The binder covers a patch of β-strands and adjoining loops on a DUF5655 domain-containing protein from Actinomycetota, a surface that mixes hydrophobic, aromatic and positively charged side chains. All structures and outcomes described here are computed predictions, untested by experiment.

The target sequence is: MSVEDYLATAPEHERPVAAALIAHAAGLEEAVVEPVSVGLILKRRSTFVMARTMTRWVSLGISLPRVVADPAPDRKVQQYSSTYHHVWNVRTVDDLLPLLGLVDEAYEADA

The starting design, a 64-residue minibinder, is: MKVSKEDKEYMEKVIRKIVKIGRKKGMSLISIYFEAMIALEDLPPGDDYMDAYDEIFQRVAKEV

The predicted pose of the binder on its target:
Amino acid sequence: MSVEDYLATAPEHERPVAAALIAHAAGLEEAVVEPVSVGLILKRRSTFVMARTMTRWVSLGISLPRVVADPAPDRKVQQYSSTYHHVWNVRTVDDLLPLLGLVDEAYEADA
Amino acid sequence: MKVSKEDKEYMEKVIRKIVKIGRKKGMSLISIYFEAMIALEDLPPGDDYMDAYDEIFQRVAKEV
């Protein structure tokens, strides 16, 4: 499934968020956007972002080398070795915008 | 939004399989976490299912 096909078939609540995330990822030279069964992933050396499709929001998972308190994650931060997995519930593009810097940080950390 | 015993048992079975395979392949725990989540695509999306997933994954990851 292509990214274009994914957007064409995405739920109406997800489509603007997914489109904004895809557009942002296009500026990350080594990032690949891959549709998966549960949503979208961003990969560099490994998966550093997972955007999981939920019924009324997108669960945006970002893997970072530190614990982030602001914006406050919507789920308990999970530590796996030196990687901290955070999840934010994203309902609109406005919810996404403050997280894009964290997407960049996760990308840079996955060098 | 309650996760049935049967769904929890199914989650654990899939998680154990993917953890075992991923460990043999030398995958990082975070990579295994994502793979097992994708493999459980047939379960409904929801906070209760995500809570159960996280709890089971962390327990299984400690055992291996």

This design is the initial lead, and its second and third helices face the target. Throughout, edited residues belong to the binder, and the residues they touch belong to the target.

The first design makes the edit Lys25→Arg in helix 1, where the lysine has no stable contact with the target. The variant is predicted to bind about as strongly as the current lead. Arginine keeps the charge and finds no lasting partner either, and the edit is dropped.

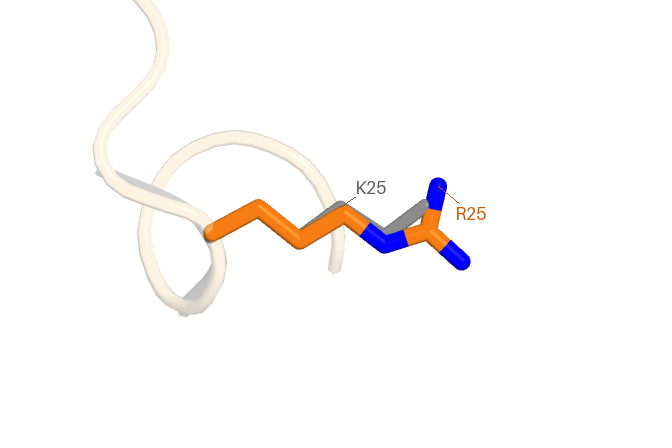
Lys25→Arg, with no target residue near enough to draw; close-ups show old side chains in gray, new ones in orange and target residues in blue. In every panel, a dashed line is a polar contact in that particular model; the discussion ignores those that don't recur across predictions.

Ile30→Phe and Phe34→Leu come next, in helix 2. Ile30 rests against Tyr80, Thr83 and His85, and Phe34 against the target's Thr47, Met50 and His85. Their predicted effect is to weaken binding. The variant cannot be placed reliably, but enlarging one side chain while shrinking its neighbour may spoil the fit.

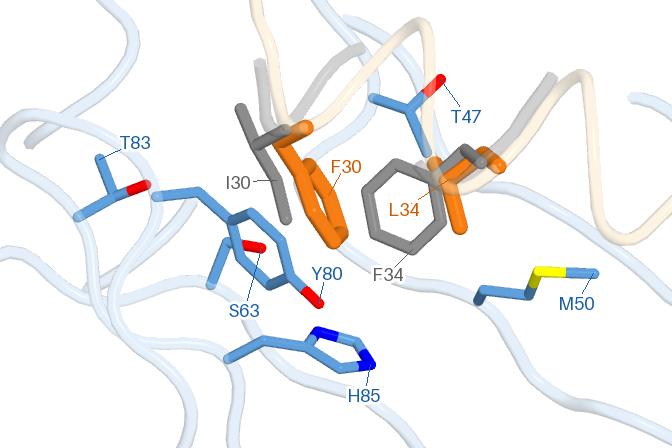
Ile30→Phe and Phe34→Leu, with the target's Thr47, Met50, Tyr80, Thr83 and His85.

Tyr33→Phe and Phe57→Leu alter aromatic residues that lie against Tyr80, with Tyr33 also reaching His85. Here the binder is expected to end up binding worse. Its position becomes uncertain, and the loss of either the hydroxyl at 33 or the ring at 57 could be responsible.

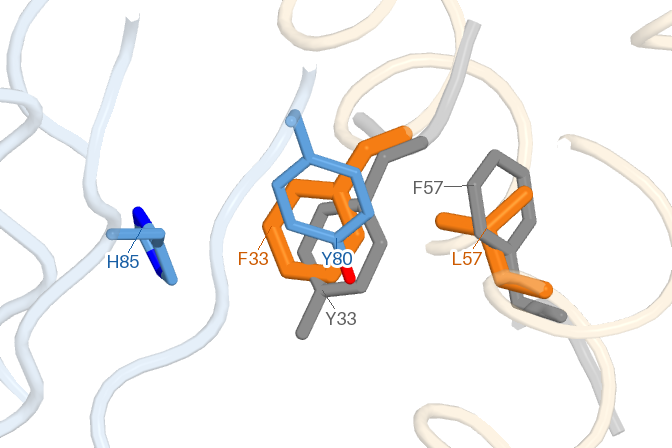
Tyr33→Phe and Phe57→Leu, with the target's Tyr80 and His85.

Phe34→Leu returns with Asp51→Gln and Gln58→Asn, both in helix 3. Phe34 covers the target's Thr47, Met50 and His85, Asp51 forms a salt bridge with Arg75, and Gln58 hydrogen-bonds to Gln78. In the prediction, the combination strongly disfavors complex formation. No dependable arrangement emerges, plausibly because ring packing and a charge pair are removed together.

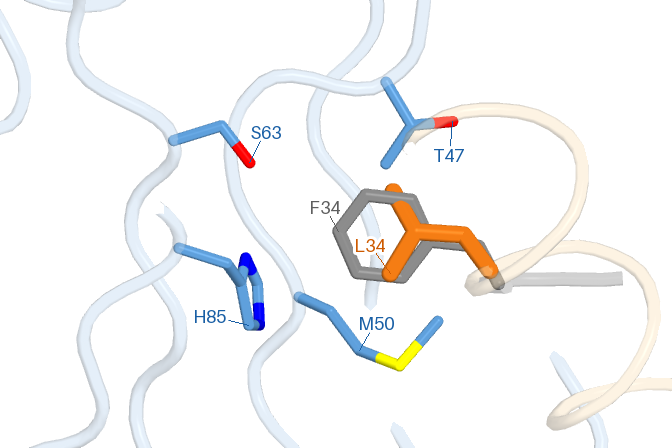
Phe34→Leu, with the target's Thr47, Met50, Ser63 and His85.

Lys17→Ala and Asp42→Asn change residues without lasting target contacts, while the accompanying Asp47→Glu lengthens a salt-bridge partner of Arg75. This variant is predicted to bind more strongly and becomes the current lead. Glu47 keeps the salt bridge and also lies against Trp57, while the binder's Met37 gains contact with the target's Met50. Glutamate's longer reach may help, although its contribution cannot be separated from the others.

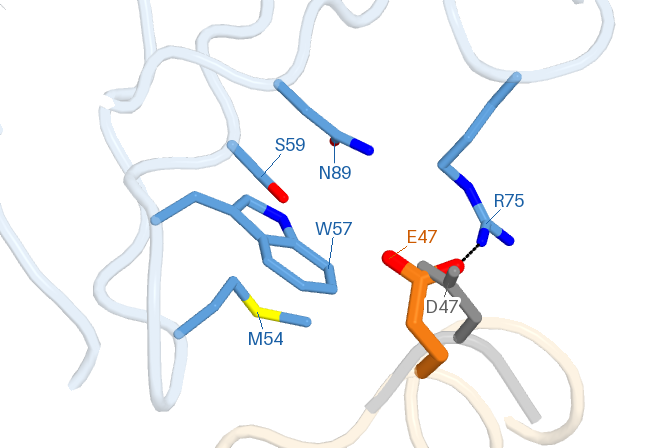
Asp47→Glu, with the target's Met54, Trp57, Arg75 and Asn89.

The next design pairs Met50→Gln with Gln58→Asn. The binder's Met50 touches Met54, Ser59 and Arg75, and Gln58 hydrogen-bonds to Gln78. The computed effect is to strengthen binding, and both edits are carried forward. Gln50 hydrogen-bonds to Arg52 while staying against Arg75, and Asn58 bonds to Tyr80 as well as Gln78. These amides seem well matched to their polar surroundings, though neither is tested alone on this lead.

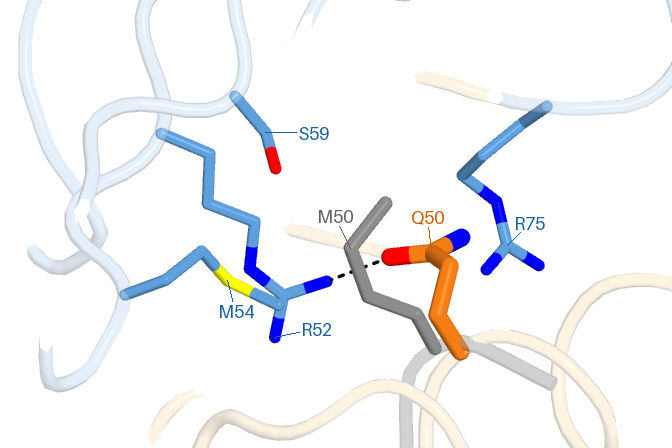
Met50→Gln, with the target's Arg52, Met54, Ser59 and Arg75.

Leu29→Lys replaces a helix 2 residue that leans on Tyr80. The binder ends up with worse predicted binding. Lysine still touches the ring, but its flexible, charged chain probably covers it less well than leucine does.

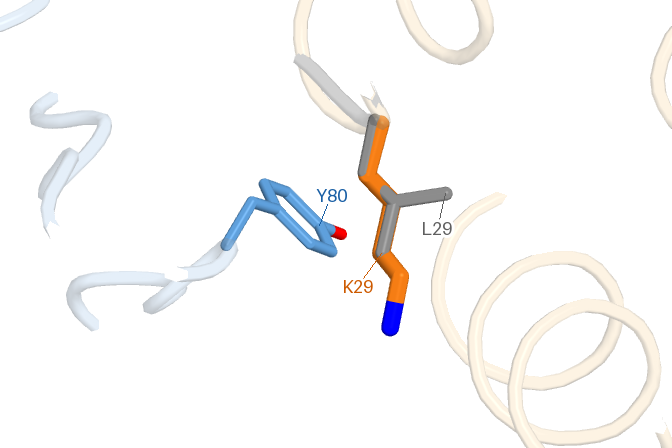
Leu29→Lys, with the target's Tyr80.

Asp51→Glu and Phe57→Met change a salt-bridge partner of Arg75 and a ring resting on Tyr80. The pair likely disfavors formation of the modelled complex. Glu51 only grazes Arg75, and although Met57 stays on Tyr80, the binder's Ile30 loses that contact and Asn58 loses its hydrogen bonds. Preserving charge and hydrophobicity appears insufficient when the shapes change.

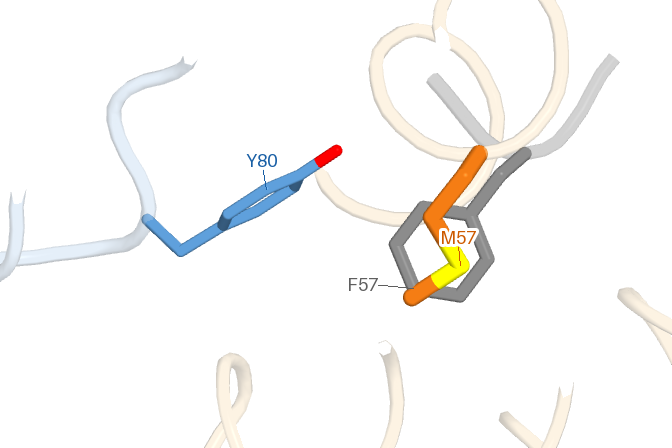
Phe57→Met, with the target's Tyr80.

Phe34→Arg, Glu47→Lys and Gln50→Arg all introduce positive charge. Phe34 sits on the target's Thr47, Met50 and His85, Glu47 on Trp57, and Gln50 against Arg52 and Arg75. The variant is expected to bind far less strongly than the current lead. Its placement is unresolved, but burying a charge at 34 and bringing others near the target's arginines could both be costly.

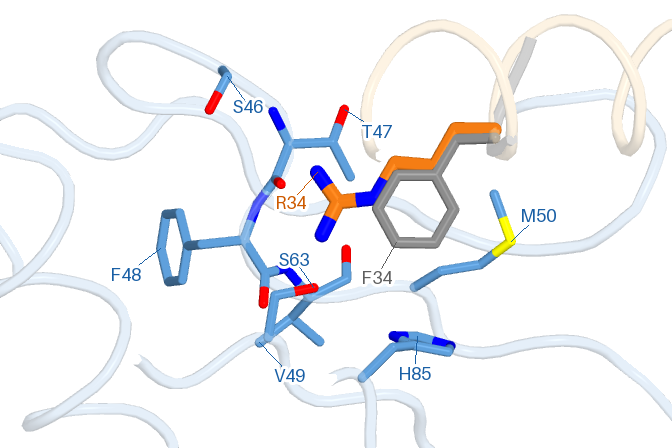
Phe34→Arg, with the variant laid onto the earlier design's pose, beside the target's Thr47, Phe48, Met50 and His85.

Ile38→Lys changes a helix 2 residue nestled against the target's Val36 and Met50. The predicted result is much weaker binding. Lysine forms a salt bridge with the target's Glu34 and touches Val36 and Ile41, but it leaves Met50 and approaches the like-charged Lys43. The new ion pair apparently cannot repay the lost hydrophobic fit and the repulsion.

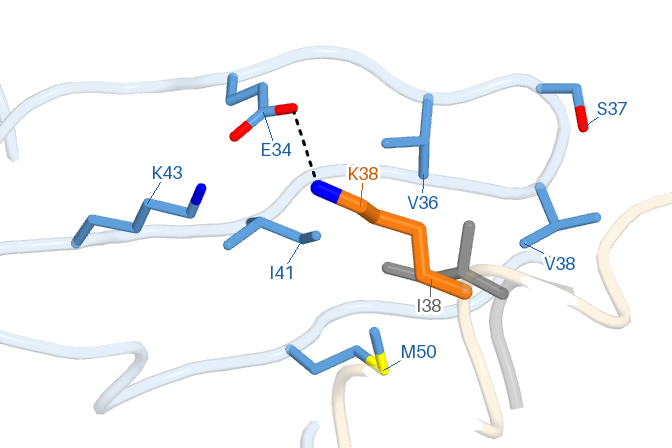
Ile38→Lys, with the target's Glu34, Val36, Ile41, Lys43 and Met50.

Ile38→Lys is then combined with Gly46→Asn and Asn58→Gln. Ile38 lies on the target's Val36 and Met50, Gly46 in the loop brushes Met54, and Asn58 hydrogen-bonds to Gln78 and Tyr80. The binder again ends up far worse in predicted binding. Lys38 remains near Lys43, Asn46 hardly reaches Met54, and Gln58 touches its partners without hydrogen bonds. Given its effect alone, the lysine could account for the decline.

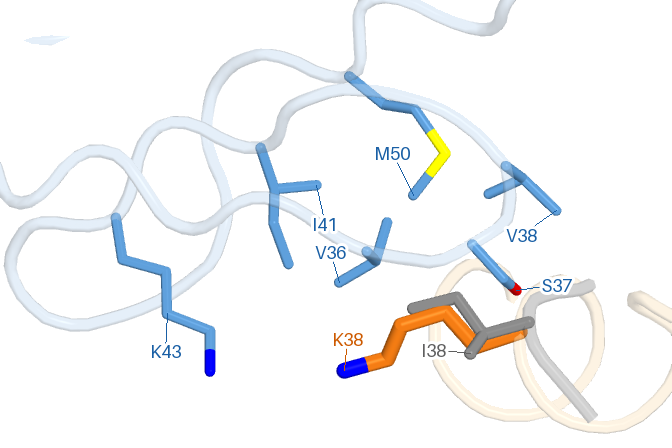
Ile38→Lys, with the target's Val36, Ile41, Lys43 and Met50.

Ile30→Val shortens the side chain against Tyr80, Thr83 and His85, while Asp51→Asn and Asp54→Arg replace acids paired with Arg75. Together they are predicted to disfavor complex formation strongly. The binder has no well-defined position, and a likely cause is that Arg75 would face a like charge in place of its salt bridges.

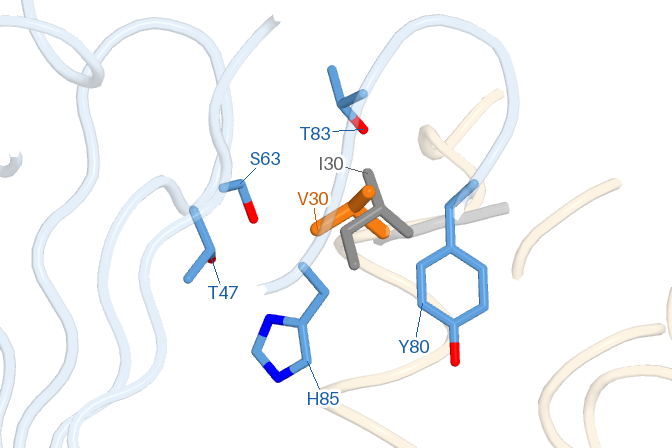
Ile30→Val, with the target's Thr47, Tyr80, Thr83 and His85.

Ile38→Glu puts an acid in place of the isoleucine on the target's Val36 and Met50. This variant is predicted to bind far less strongly than the current lead. Glutamate retains only the contact with Val36. Since both charges fare badly here, the site seems to need a nonpolar side chain.

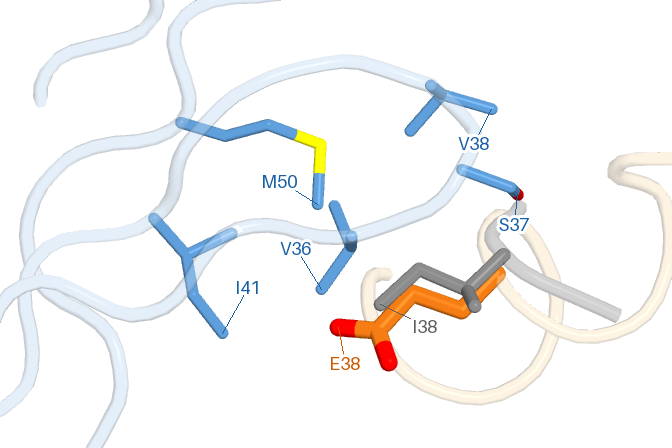
Ile38→Glu, with the target's Val36, Ile41 and Met50.

Asp51→Gln, Asp54→His and Phe57→Asn replace the acids bound to Arg75 and the ring against Tyr80. Their computed effect is to weaken binding greatly. The complex is too uncertain to interpret, but helix 3 presumably loses both electrostatic and hydrophobic support.

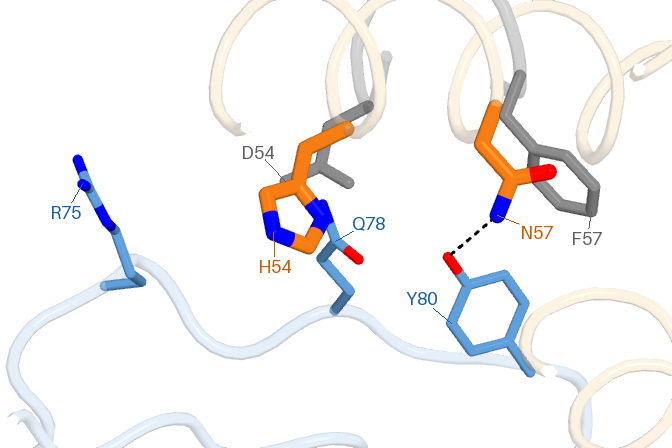
Asp54→His and Phe57→Asn, with the target's Arg75, Gln78 and Tyr80.

Tyr33→Leu, Glu41→Tyr and Asn58→Phe follow. Tyr33 lies against Tyr80 and His85, Glu41 hydrogen-bonds to Ser37, and Asn58 bonds to Gln78 and Tyr80. The binder is expected to end up binding far worse. Each replacement touches the same partners, but the hydrogen bonds from 41 and 58 disappear, as does that from the binder's Gln50 to Arg52. Nonpolar contact appears a poor substitute, although no single edit can be blamed.

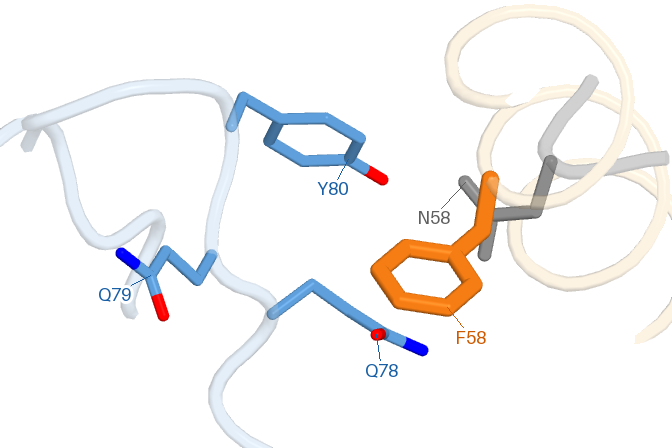
Asn58→Phe, with the target's Gln78, Gln79 and Tyr80.

Gly46→Thr adds a side chain to the loop before helix 3, where glycine only skims Met54. The edit likely favors formation of the predicted complex and is kept. Threonine makes just as little contact, so direct interactions do not explain the gain. It may instead restrict a flexible loop, whose neighbouring backbone hydrogen-bonds to Arg52 and Thr55 in the resulting model.

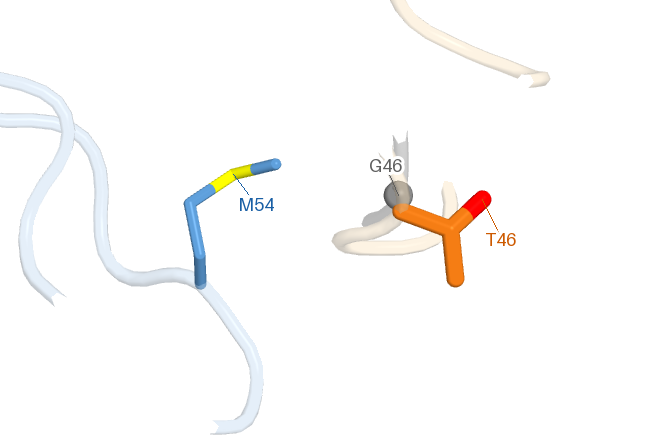
Gly46→Thr, with the target's Met54.

This design is the best overall, carrying Lys17→Ala, Asp42→Asn, Gly46→Thr, Asp47→Glu, Met50→Gln and Gln58→Asn. Its interface is modelled with confidence, and its predicted binding is far better than that of the starting design.

The final sequence is: MKVSKEDKEYMEKVIRAIVKIGRKKGMSLISIYFEAMIALENLPPTEDYQDAYDEIFNRVAKEV

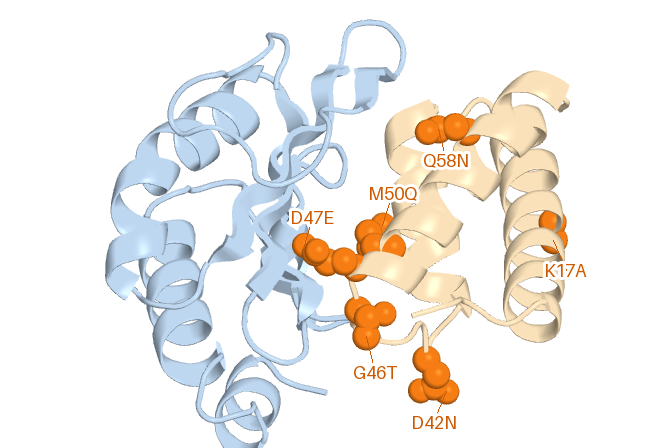
The final complex, with the target in pale blue, the binder in pale orange and side chains that differ from the start as orange spheres.

For this target, the predictions favor a closely fitted hydrophobic face on the binder: Leu29, Ile30, Tyr33 and Phe57 around the target's Tyr80, and Phe34, Met37 and Ile38 over its Met50. They also favor aspartates at binder positions 51 and 54 facing Arg75, Glu47 against Trp57, Gln50 bonding to Arg52, Asn58 bonding to Gln78 and Tyr80, and threonine in the loop at 46. The preferences at 29, 38 and 46 rest on single edits, whereas the others are inferred from combined edits or modelled contacts. The predictions argue against either charge at 38, lysine at 29, positive residues facing the target's arginines, smaller replacements for the aromatic rings, and trading hydrogen bonds for nonpolar bulk.